# Designing an antibody Fv against a Motilimonas DUF6572 domain-containing protein

Target, the DUF6572 domain-containing protein from Motilimonas: MSIEQIDQIDLISIDQANETLVLTILDTLPWDDEDVHLFALQCKINKYLDFIKTGEVYQAEPEAQGMRMAIELICKYRPHQAATEFLAKVETMLYDDTRVKFNYGPNLSTGYLDADS

Starting Fv, numbered sequentially along each chain: VH: EVQLQESGPSLVKPSQTLSLTCSVTGDSFTRFQRSWIRKFPGNKLEYMGYIDFLGGTYYHPSLKSRISITRDTSKNQYYLQLNSVTTEDTATYYCARIPVEYWGQGTSVTVSS VL: DIVLTQSPATLSVTPGDSVSLSCRASQSVGSNLHWYQQKSHESPRLLIKYASTLESGIPSRFSGSGSGTDFTLSINSVETEDFGMYFCQQLYTPSLTFGGGTKLEIK

The two are predicted to dock like this:
Amino acid sequence: MSIEQIDQIDLISIDQANETLVLTILDTLPWDDEDVHLFALQCKINKYLDFIKTGEVYQAEPEAQGMRMAIELICKYRPHQAATEFLAKVETMLYDDTRVKFNYGPNLSTGYLDADS
Amino acid sequence: EVQLQESGPSLVKPSQTLSLTCSVTGDSFTRFQRSWIRKFPGNKLEYMGYIDFLGGTYYHPSLKSRISITRDTSKNQYYLQLNSVTTEDTATYYCARIPVEYWGQGTSVTVSS
Amino acid sequence: DIVLTQSPATLSVTPGDSVSLSCRASQSVGSNLHWYQQKSHESPRLLIKYASTLESGIPSRFSGSGSGTDFTLSINSVETEDFGMYFCQQLYTPSLTFGGGTKLEIK
Repeated sequence: MSIEQIDQIDLISIDQANETLVLTILDTLPWDDEDVHLFALQCKINKYLDFIKTGEVYQAEPEAQGMRMAIELICKYRPHQAATEFLAKVETMLYDDTRVKFNYGPNLSTGYLDADS
Repeated sequence: EVQLQESGPSLVKPSQTLSLTCSVTGDSFTRFQRSWIRKFPGNKLEYMGYIDFLGGTYYHPSLKSRISITRDTSKNQYYLQLNSVTTEDTATYYCARIPVEYWGQGTSVTVSS
Repeated sequence: DIVLTQSPATLSVTPGDSVSLSCRASQSVGSNLHWYQQKSHESPRLLIKYASTLESGIPSRFSGSGSGTDFTLSINSVETEDFGMYFCQQLYTPSLTFGGGTKLEIK
């Protein structure tokens, strides 16, 4: 599952070392249509926050009780300047409002891929 | 429970500014895109625009020169301003969130001398 | 803007009939299409989200199908409370748009 399925959670994992439940967004979209891409991302993040707020996260992963929460955006393609500015604002807003940590980056095994290949 | 309530004048004169308020309760105000939608006589719906959870705005191109959507997070309110109204702006105005699963009751606005 | 064309404009049926309403998009919206019902003097009500997901509290006689450009709302065995306006809406682009509506009326 990926960012194109806005109404779904792509991956759930536990970072035991940091006692953190990690909800991962798999972002398979290129950045050539920024407005569509960023709109989809906003909607996906809202779904993830609702998943936490309603307690569905604890039904899916009972071990998460008492843990910190994080959302991780794994991008197939490198975000450009406007997208990185948007993502920095998301990080600040989520932590200030909900204490949910947000970060983004490539798949560590493959790095970012080339959209024109 | 989520509740959205529109408020403002029901009559506005042509060339004036229409100002409406949406009061939000039972919902995290800053997480969702907050929007304004209007229904014209004849049942046509128009999506006017929204303010996102970061305070960024999007406006329908036909309204972009006249519309402003703002918010006050301390009051859990967001606002519509539509400048230079004409009789063609007569409609029922709704506030809503995206996805549009919660609608306000709507407020009828007539633009007339 | 993405134009949503709904057909038919009016559909006259007898309670108990099964019906299908069409929404066609001017370009692909994937599954990013919602269906709403609006009865006289009421606010719109979300029926189907993301083309095929039934909203909580909506009767199972409603269903949605399609992706890309062609979408269908189906009502199995229409009931008297189902008469009213039906709208589709795309949320693929930030410039959200509605279809022109289909009026479902008693024959």

All structures and effects described here are computed predictions, plausible but not checked by measurement.

## Heavy CDR-H1 and CDR-H2

The first candidate makes the replacements heavy Q33N and R34W. Heavy Gln33 hydrogen-bonds to target Gln42 and Asn46, while heavy Arg34 has no lasting contact. Predicted affinity rises, and this becomes the parent sequence. Asn33 keeps only the Gln42 bond, Trp34 stays off the target, and heavy Arg31 loses a backbone bond to Asn46. These contacts do not explain the gain.

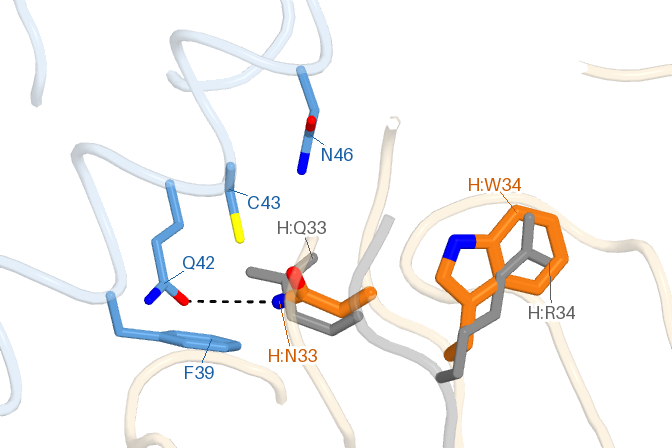
Heavy Q33N and R34W near target Gln42 and Asn46, with old side chains gray, new ones orange and target residues blue. Only one of the repeated predictions is pictured each time, with dashes for its possible hydrogen bonds; the discussion ignores those that don't recur across predictions.

Next come heavy F32A, D52N and G56E. Phe32 rests against target Asn46 and Asp50, Asp52 hydrogen-bonds to target Gln42, and Gly56 makes no steady contact. The candidate is predicted to bind better, so all three are kept. Ala32 only grazes Asn46, Asn52 lies against Gln42, and Glu56 forms a salt bridge with target Lys89. The new charge pair may outweigh the lost packing, although its effect is not isolated.

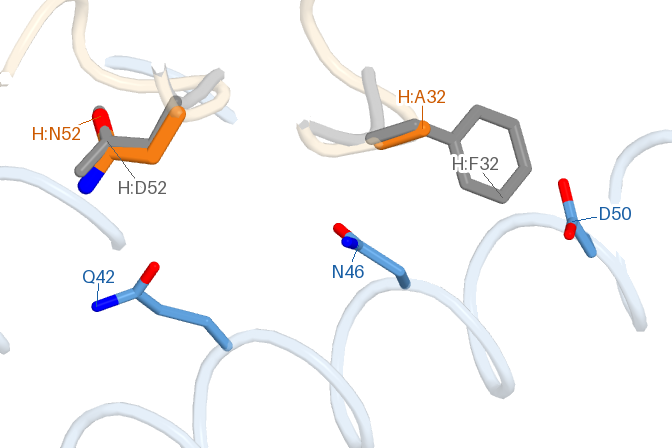
Heavy F32A and D52N beside target Gln42, Asn46 and Asp50.

Heavy S28Y and R31N come with light L91Y. Ser28 brushes target Asp97, Arg31 lies against the similarly charged target Lys53, and Leu91 grazes target Phe39. Predicted affinity falls, and the parent sequence stands. Tyr28 and Asn31 both hydrogen-bond to Lys53, and Tyr91 reaches target Ile6, but heavy Thr30 loses its packing against Asp97. Added hydrogen bonds need not help, perhaps because they replace bonds to water.

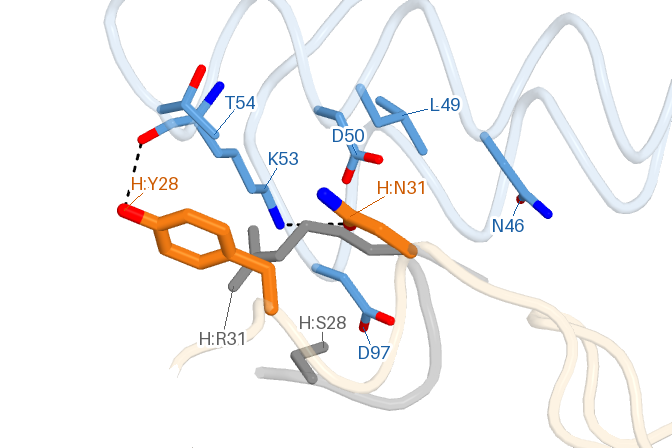
Heavy S28Y and R31N near target Leu49, Lys53, Thr54 and Asp97.

Another candidate combines heavy N33D and Y58F with light L96G. Asn33 bonds to target Gln42, Tyr58 has no steady partner, and Leu96 sits against target Phe39. It is expected to be a much weaker binder and is dropped. Asp33 bonds to target Gln42 and Asn46, but Gly96 loses Phe39, and packing against target Asp35 and Asp97 loosens. A gap beside Phe39 and the burial of a charge are both plausible costs.

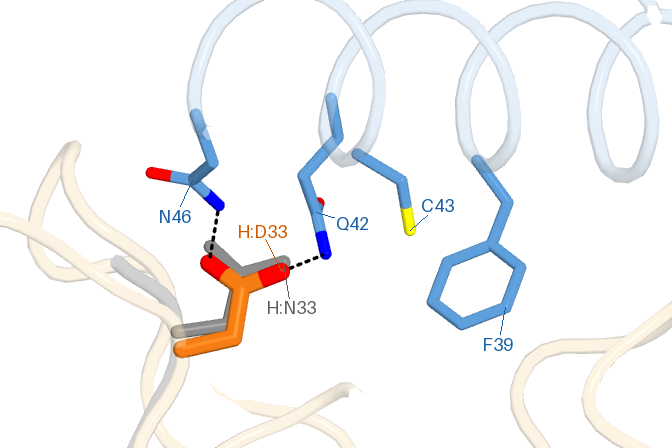
Heavy N33D among target Phe39, Gln42, Cys43 and Asn46.

## Light CDR-L2 and its surroundings

Heavy I98L is tried with light K49E and Y50N. Ile98 skims target Phe39 and Asn46, Lys49 forms a salt bridge with target Asp7, and Tyr50 covers target Ile6 and Asp7. Predicted affinity is lower, and nothing is kept. Leu98 grazes only Asn46, while Asn50 bonds to Asp7 but leaves Ile6. Glu49 puts an acid beside Asp7, probably turning attraction into repulsion.

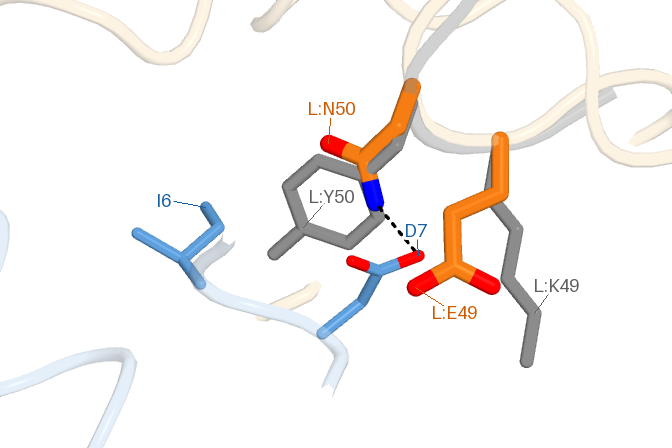
Light K49E and Y50N facing target Ile6 and Asp7.

Now consider heavy T30S with light Y50D and T93I. Thr30 touches target Met93 and bonds to target Asp97, Tyr50 covers target Ile6 and Asp7, and Thr93 brushes target Val36 and Phe39. The set is predicted to destabilize the complex greatly and is discarded. Ser30 keeps its bond but loses its packing, Ile93 remains marginal, and heavy Asn33 loses its bond to target Gln42. Asp50 of the light chain trades aromatic packing for a likely repulsion with Asp7.

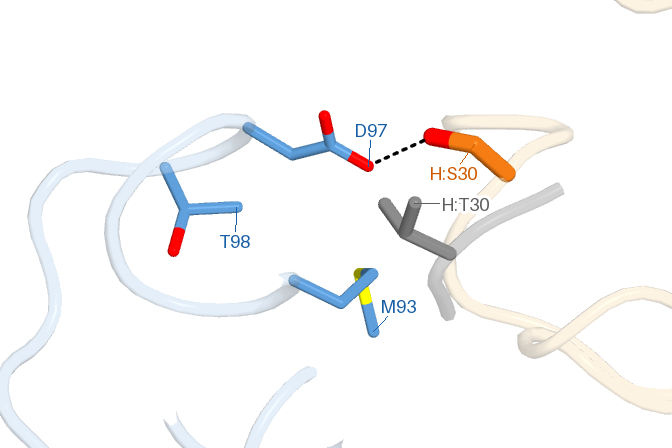
Heavy T30S beside target Met93, Asp97 and Thr98.

## Heavy CDR-H2 and the target helices

The following candidate carries heavy F53H, L54D and I98A. Phe53 contacts target Gln42, Ile45, Asn46 and Val90; Leu54 nestles among target Phe86, Lys89, Val90 and Met93; Ile98 skims target Phe39 and Asn46. Predicted affinity falls sharply, leaving the parent sequence in place. The binder cannot be positioned reliably, so its contacts are unknown. Polar side chains probably suit this largely hydrophobic patch poorly.

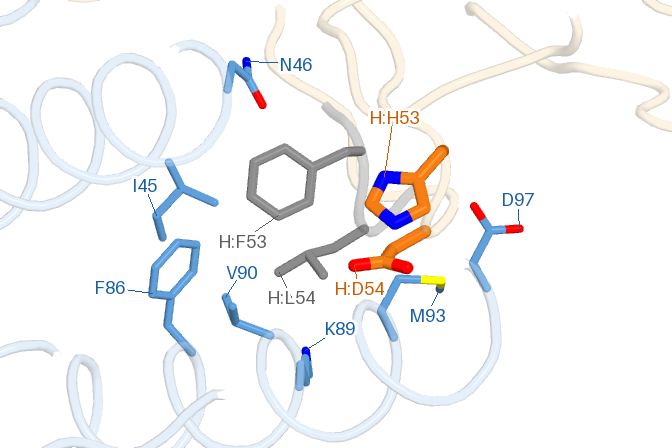
Heavy F53H and L54D, laid onto the parent's pose, near target Ile45, Phe86, Val90 and Met93.

Heavy E56G is paired with light Y50F. Glu56 bridges to target Lys89, and Tyr50 lies over target Ile6 and Asp7. This candidate is predicted to bind much worse and is set aside. Gly56 loses the bridge. Phe50 preserves the packing, yet the salt bridge from light Lys49 to Asp7 disappears, as does the bond from heavy Asn33 to target Gln42. Losing two charge pairs may explain the drop.

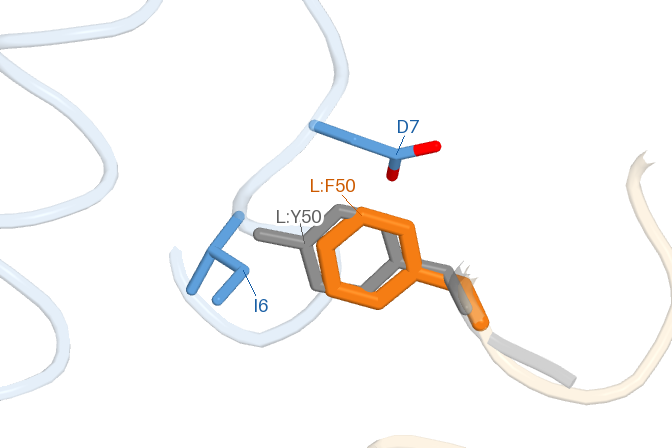
Light Y50F against target Ile6 and Asp7.

Take heavy N52Y with light L91S. Asn52 rests against target Gln42, and Leu91 just reaches target Phe39. The result is expected to be a weaker binder and is not retained. Tyr52 adds contact with Phe39, which Ser91 still grazes, but heavy Thr30, Arg31 and Asn33 each lose an interaction. The larger ring may nudge CDR-H1 out of place.

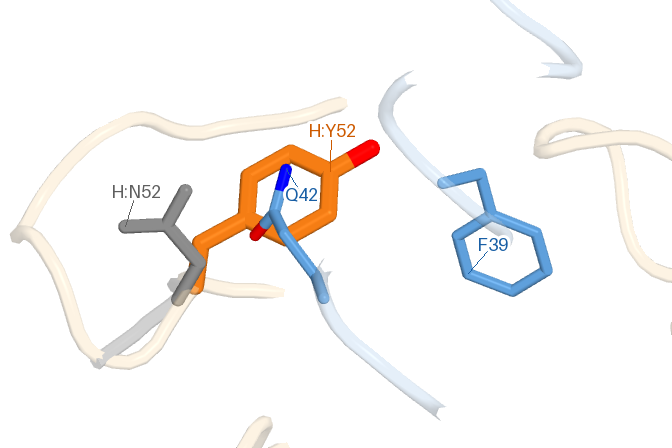
Heavy N52Y next to target Phe39 and Gln42.

Heavy F53L, L54V and Y58H follow. Phe53 touches target Gln42, Ile45, Asn46 and Val90, Leu54 touches target Phe86, Lys89, Val90 and Met93, and Tyr58 has no steady contact. Predicted affinity is higher, giving a new parent sequence. Leu53 now meets Gln42, Phe86 and Met93, Val54 keeps all four partners, and His58 stays clear. Compact aliphatic side chains may fit this patch more comfortably while keeping it covered.

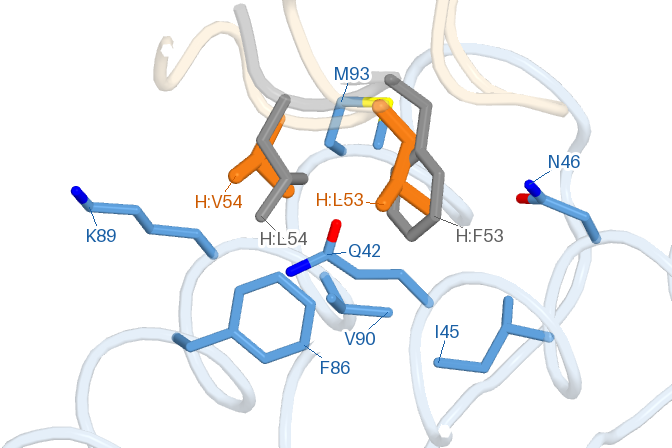
Heavy F53L and L54V among target Gln42, Phe86, Val90 and Met93.

## Heavy CDR-H3

A further candidate introduces heavy G26A, N33S and R97K. Gly26 brushes target Lys53, Asn33 bonds to target Gln42, and Arg97 forms a salt bridge with target Asp50. It is predicted to bind worse and is dropped. Each new residue keeps its predecessor's interaction, though heavy Asn52 no longer lies against Gln42. The contacts offer little explanation beyond that loss.

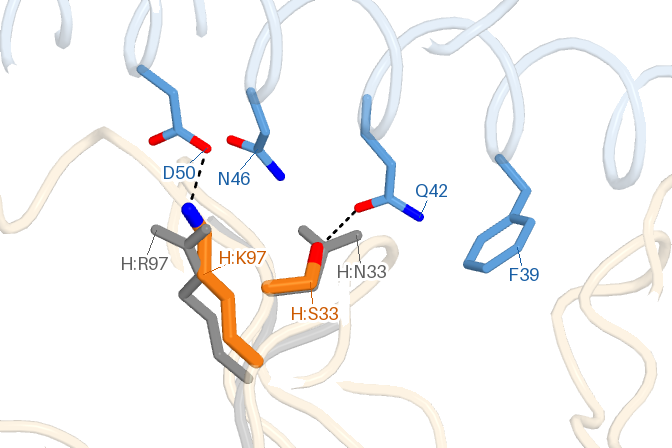
Heavy N33S and R97K near target Gln42, Asn46 and Asp50.

Heavy V100L and E101D alter adjacent positions. Val100 has no lasting contact, while Glu101 sits near two target acids, Asp7 and Asp50. The pair is predicted to stabilize the complex and is carried forward. Neither new residue steadily touches the target, but heavy Asn33 gains a hydrogen bond to target Asn46, and heavy Asn52 gains one to target Gln42. The shorter acid plausibly eases repulsion, though Leu100 may also contribute.

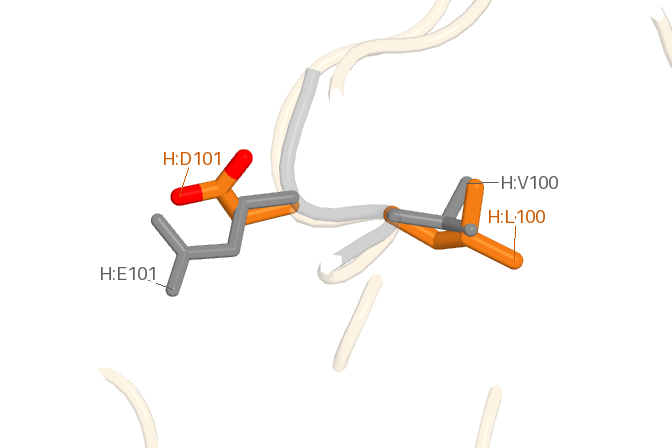
Heavy V100L and E101D, with no target residue close enough to draw.

## The interface core and its rim

Heavy Y50F and L53R are combined with light Y50E. Heavy Tyr50 touches target Phe39 and bonds to target Gln42, Leu53 meets target Phe86 and Met93, and light Tyr50 covers target Ile6 and Asp7. Predicted affinity is far lower, so the parent sequence stays. No dependable pose emerges. Possible causes are the lost hydroxyl, a charge in the hydrophobic patch and another acid near Asp7.

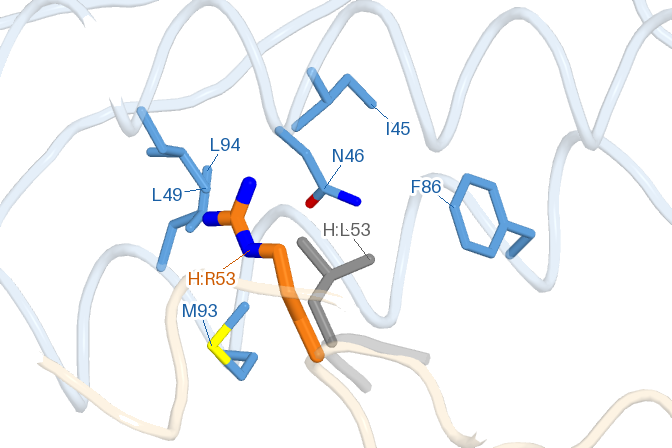
Heavy L53R, laid onto the parent's pose, near target Ile45, Leu49, Phe86 and Met93.

Next are heavy D27G and A32K. Asp27 forms a salt bridge with target Lys53, and Ala32 grazes target Asn46. The candidate is expected to be a far weaker binder and is discarded. Lys32 pairs with target Asp50 and heavy Arg31 with target Asp97, but Gly27 loses Lys53 and heavy Arg97 loses Asp50. Lys32 seems to displace an existing partner, so the new bridges merely replace old ones.

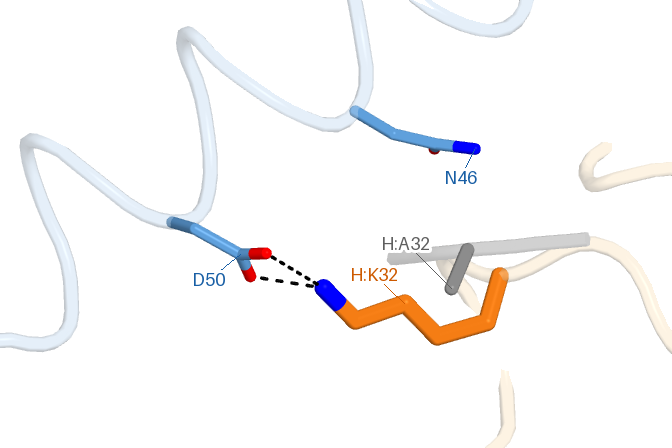
Heavy A32K beside target Asn46 and Asp50.

Heavy Y50V and N52S accompany light Y92R. Tyr50 and Asn52 both bond to target Gln42, with Tyr50 also against target Phe39, and Tyr92 rests on target Val36. Predicted affinity falls steeply, and none is kept. The binding geometry is too uncertain to assign contacts. Removing two aromatic rings and shortening a Gln42 partner probably leaves this helix poorly supported.

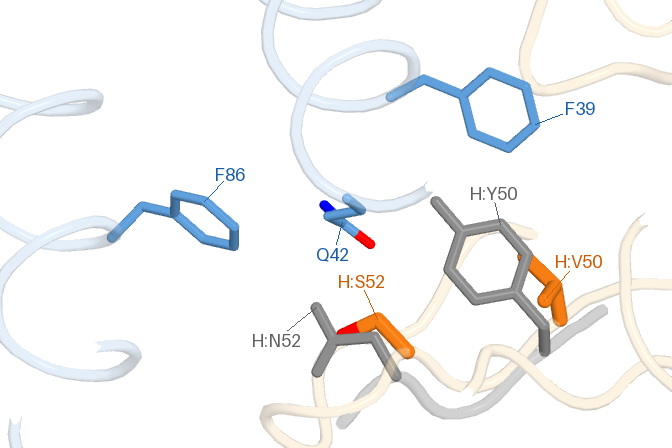
Heavy Y50V and N52S near target Phe39, Gln42 and Phe86.

Consider heavy R31S and L53S with light Y92K. Arg31 lies along target Leu49, Leu53 against target Phe86 and Met93, and Tyr92 on target Val36. These replacements are predicted to destabilize the complex severely and are rejected. Ser31 reaches Met93, but Ser53 and Lys92 make only glancing contact, and heavy Thr30 and Asn33 lose their hydrogen bonds. Weaker hydrophobic packing may loosen the polar network too.

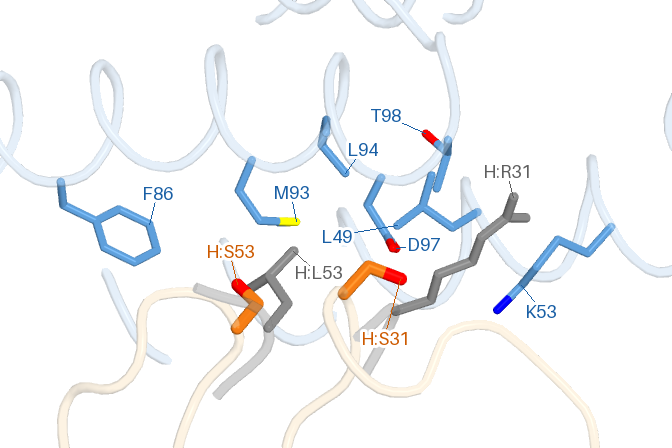
Heavy R31S and L53S near target Leu49, Phe86, Met93 and Asp97.

Heavy L53N is tried with light Y50L and T93L. Leu53 contacts target Phe86 and Met93, Tyr50 covers target Ile6 and Asp7, and Thr93 skims target Val36 and Phe39. The candidate is predicted to bind far worse and is not adopted. It has no trustworthy pose. As with histidine, arginine and serine, a polar residue at heavy position 53 may be costly, though none is tested alone.

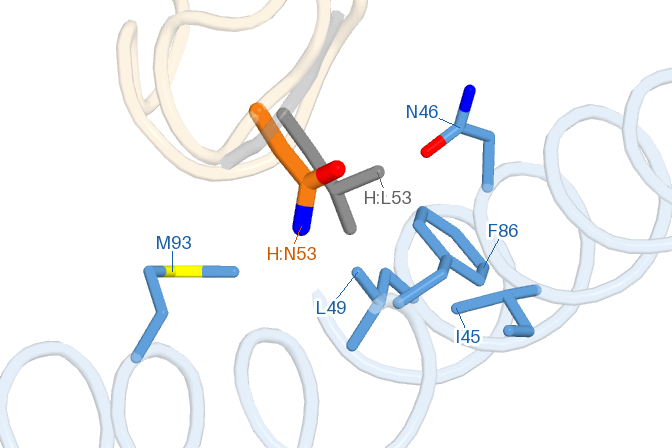
Heavy L53N, laid onto the parent's pose, near target Ile45, Phe86 and Met93.

## The whole interface

The best design carries heavy F32A, Q33N, R34W, D52N, F53L, L54V, G56E, Y58H, V100L and E101D, with the light chain unchanged. Its interface is confidently modelled, and its predicted affinity is far higher than at the start.

Its sequence: VH: EVQLQESGPSLVKPSQTLSLTCSVTGDSFTRANWSWIRKFPGNKLEYMGYINLVGETHYHPSLKSRISITRDTSKNQYYLQLNSVTTEDTATYYCARIPLDYWGQGTSVTVSS VL: DIVLTQSPATLSVTPGDSVSLSCRASQSVGSNLHWYQQKSHESPRLLIKYASTLESGIPSRFSGSGSGTDFTLSINSVETEDFGMYFCQQLYTPSLTFGGGTKLEIK

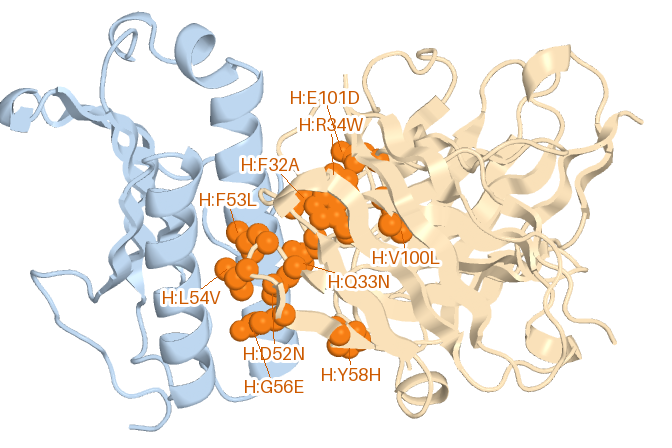
The final complex, with the target pale blue, the binder pale orange and side chains that differ from the start as orange spheres.

Because replacements come in groups, preferences at single positions remain inferences. The predictions favor aliphatic side chains at heavy 53 and 54, against the target patch around Phe86, Val90 and Met93. They also favor keeping heavy Tyr50 and Ile98 and light Pro94 and Leu96 around target Phe39, light Tyr92 on target Val36, and light Tyr50 over target Ile6 and Asp7.

Neutral hydrogen-bonding groups suit the polar center: heavy Asn33, Tyr50 and Asn52 for target Gln42, with Asn33 also serving target Asn46. At the rim, heavy Thr30 bonds to target Asp97, while heavy Asp27, Glu56 and Arg97 and light Lys49 complement target Lys53, Lys89, Asp50 and Asp7, respectively.

The predictions disfavor polar residues at heavy 53 and 54, acids close to target Asp7, gaps around target Phe39, and new contacts that displace established ones.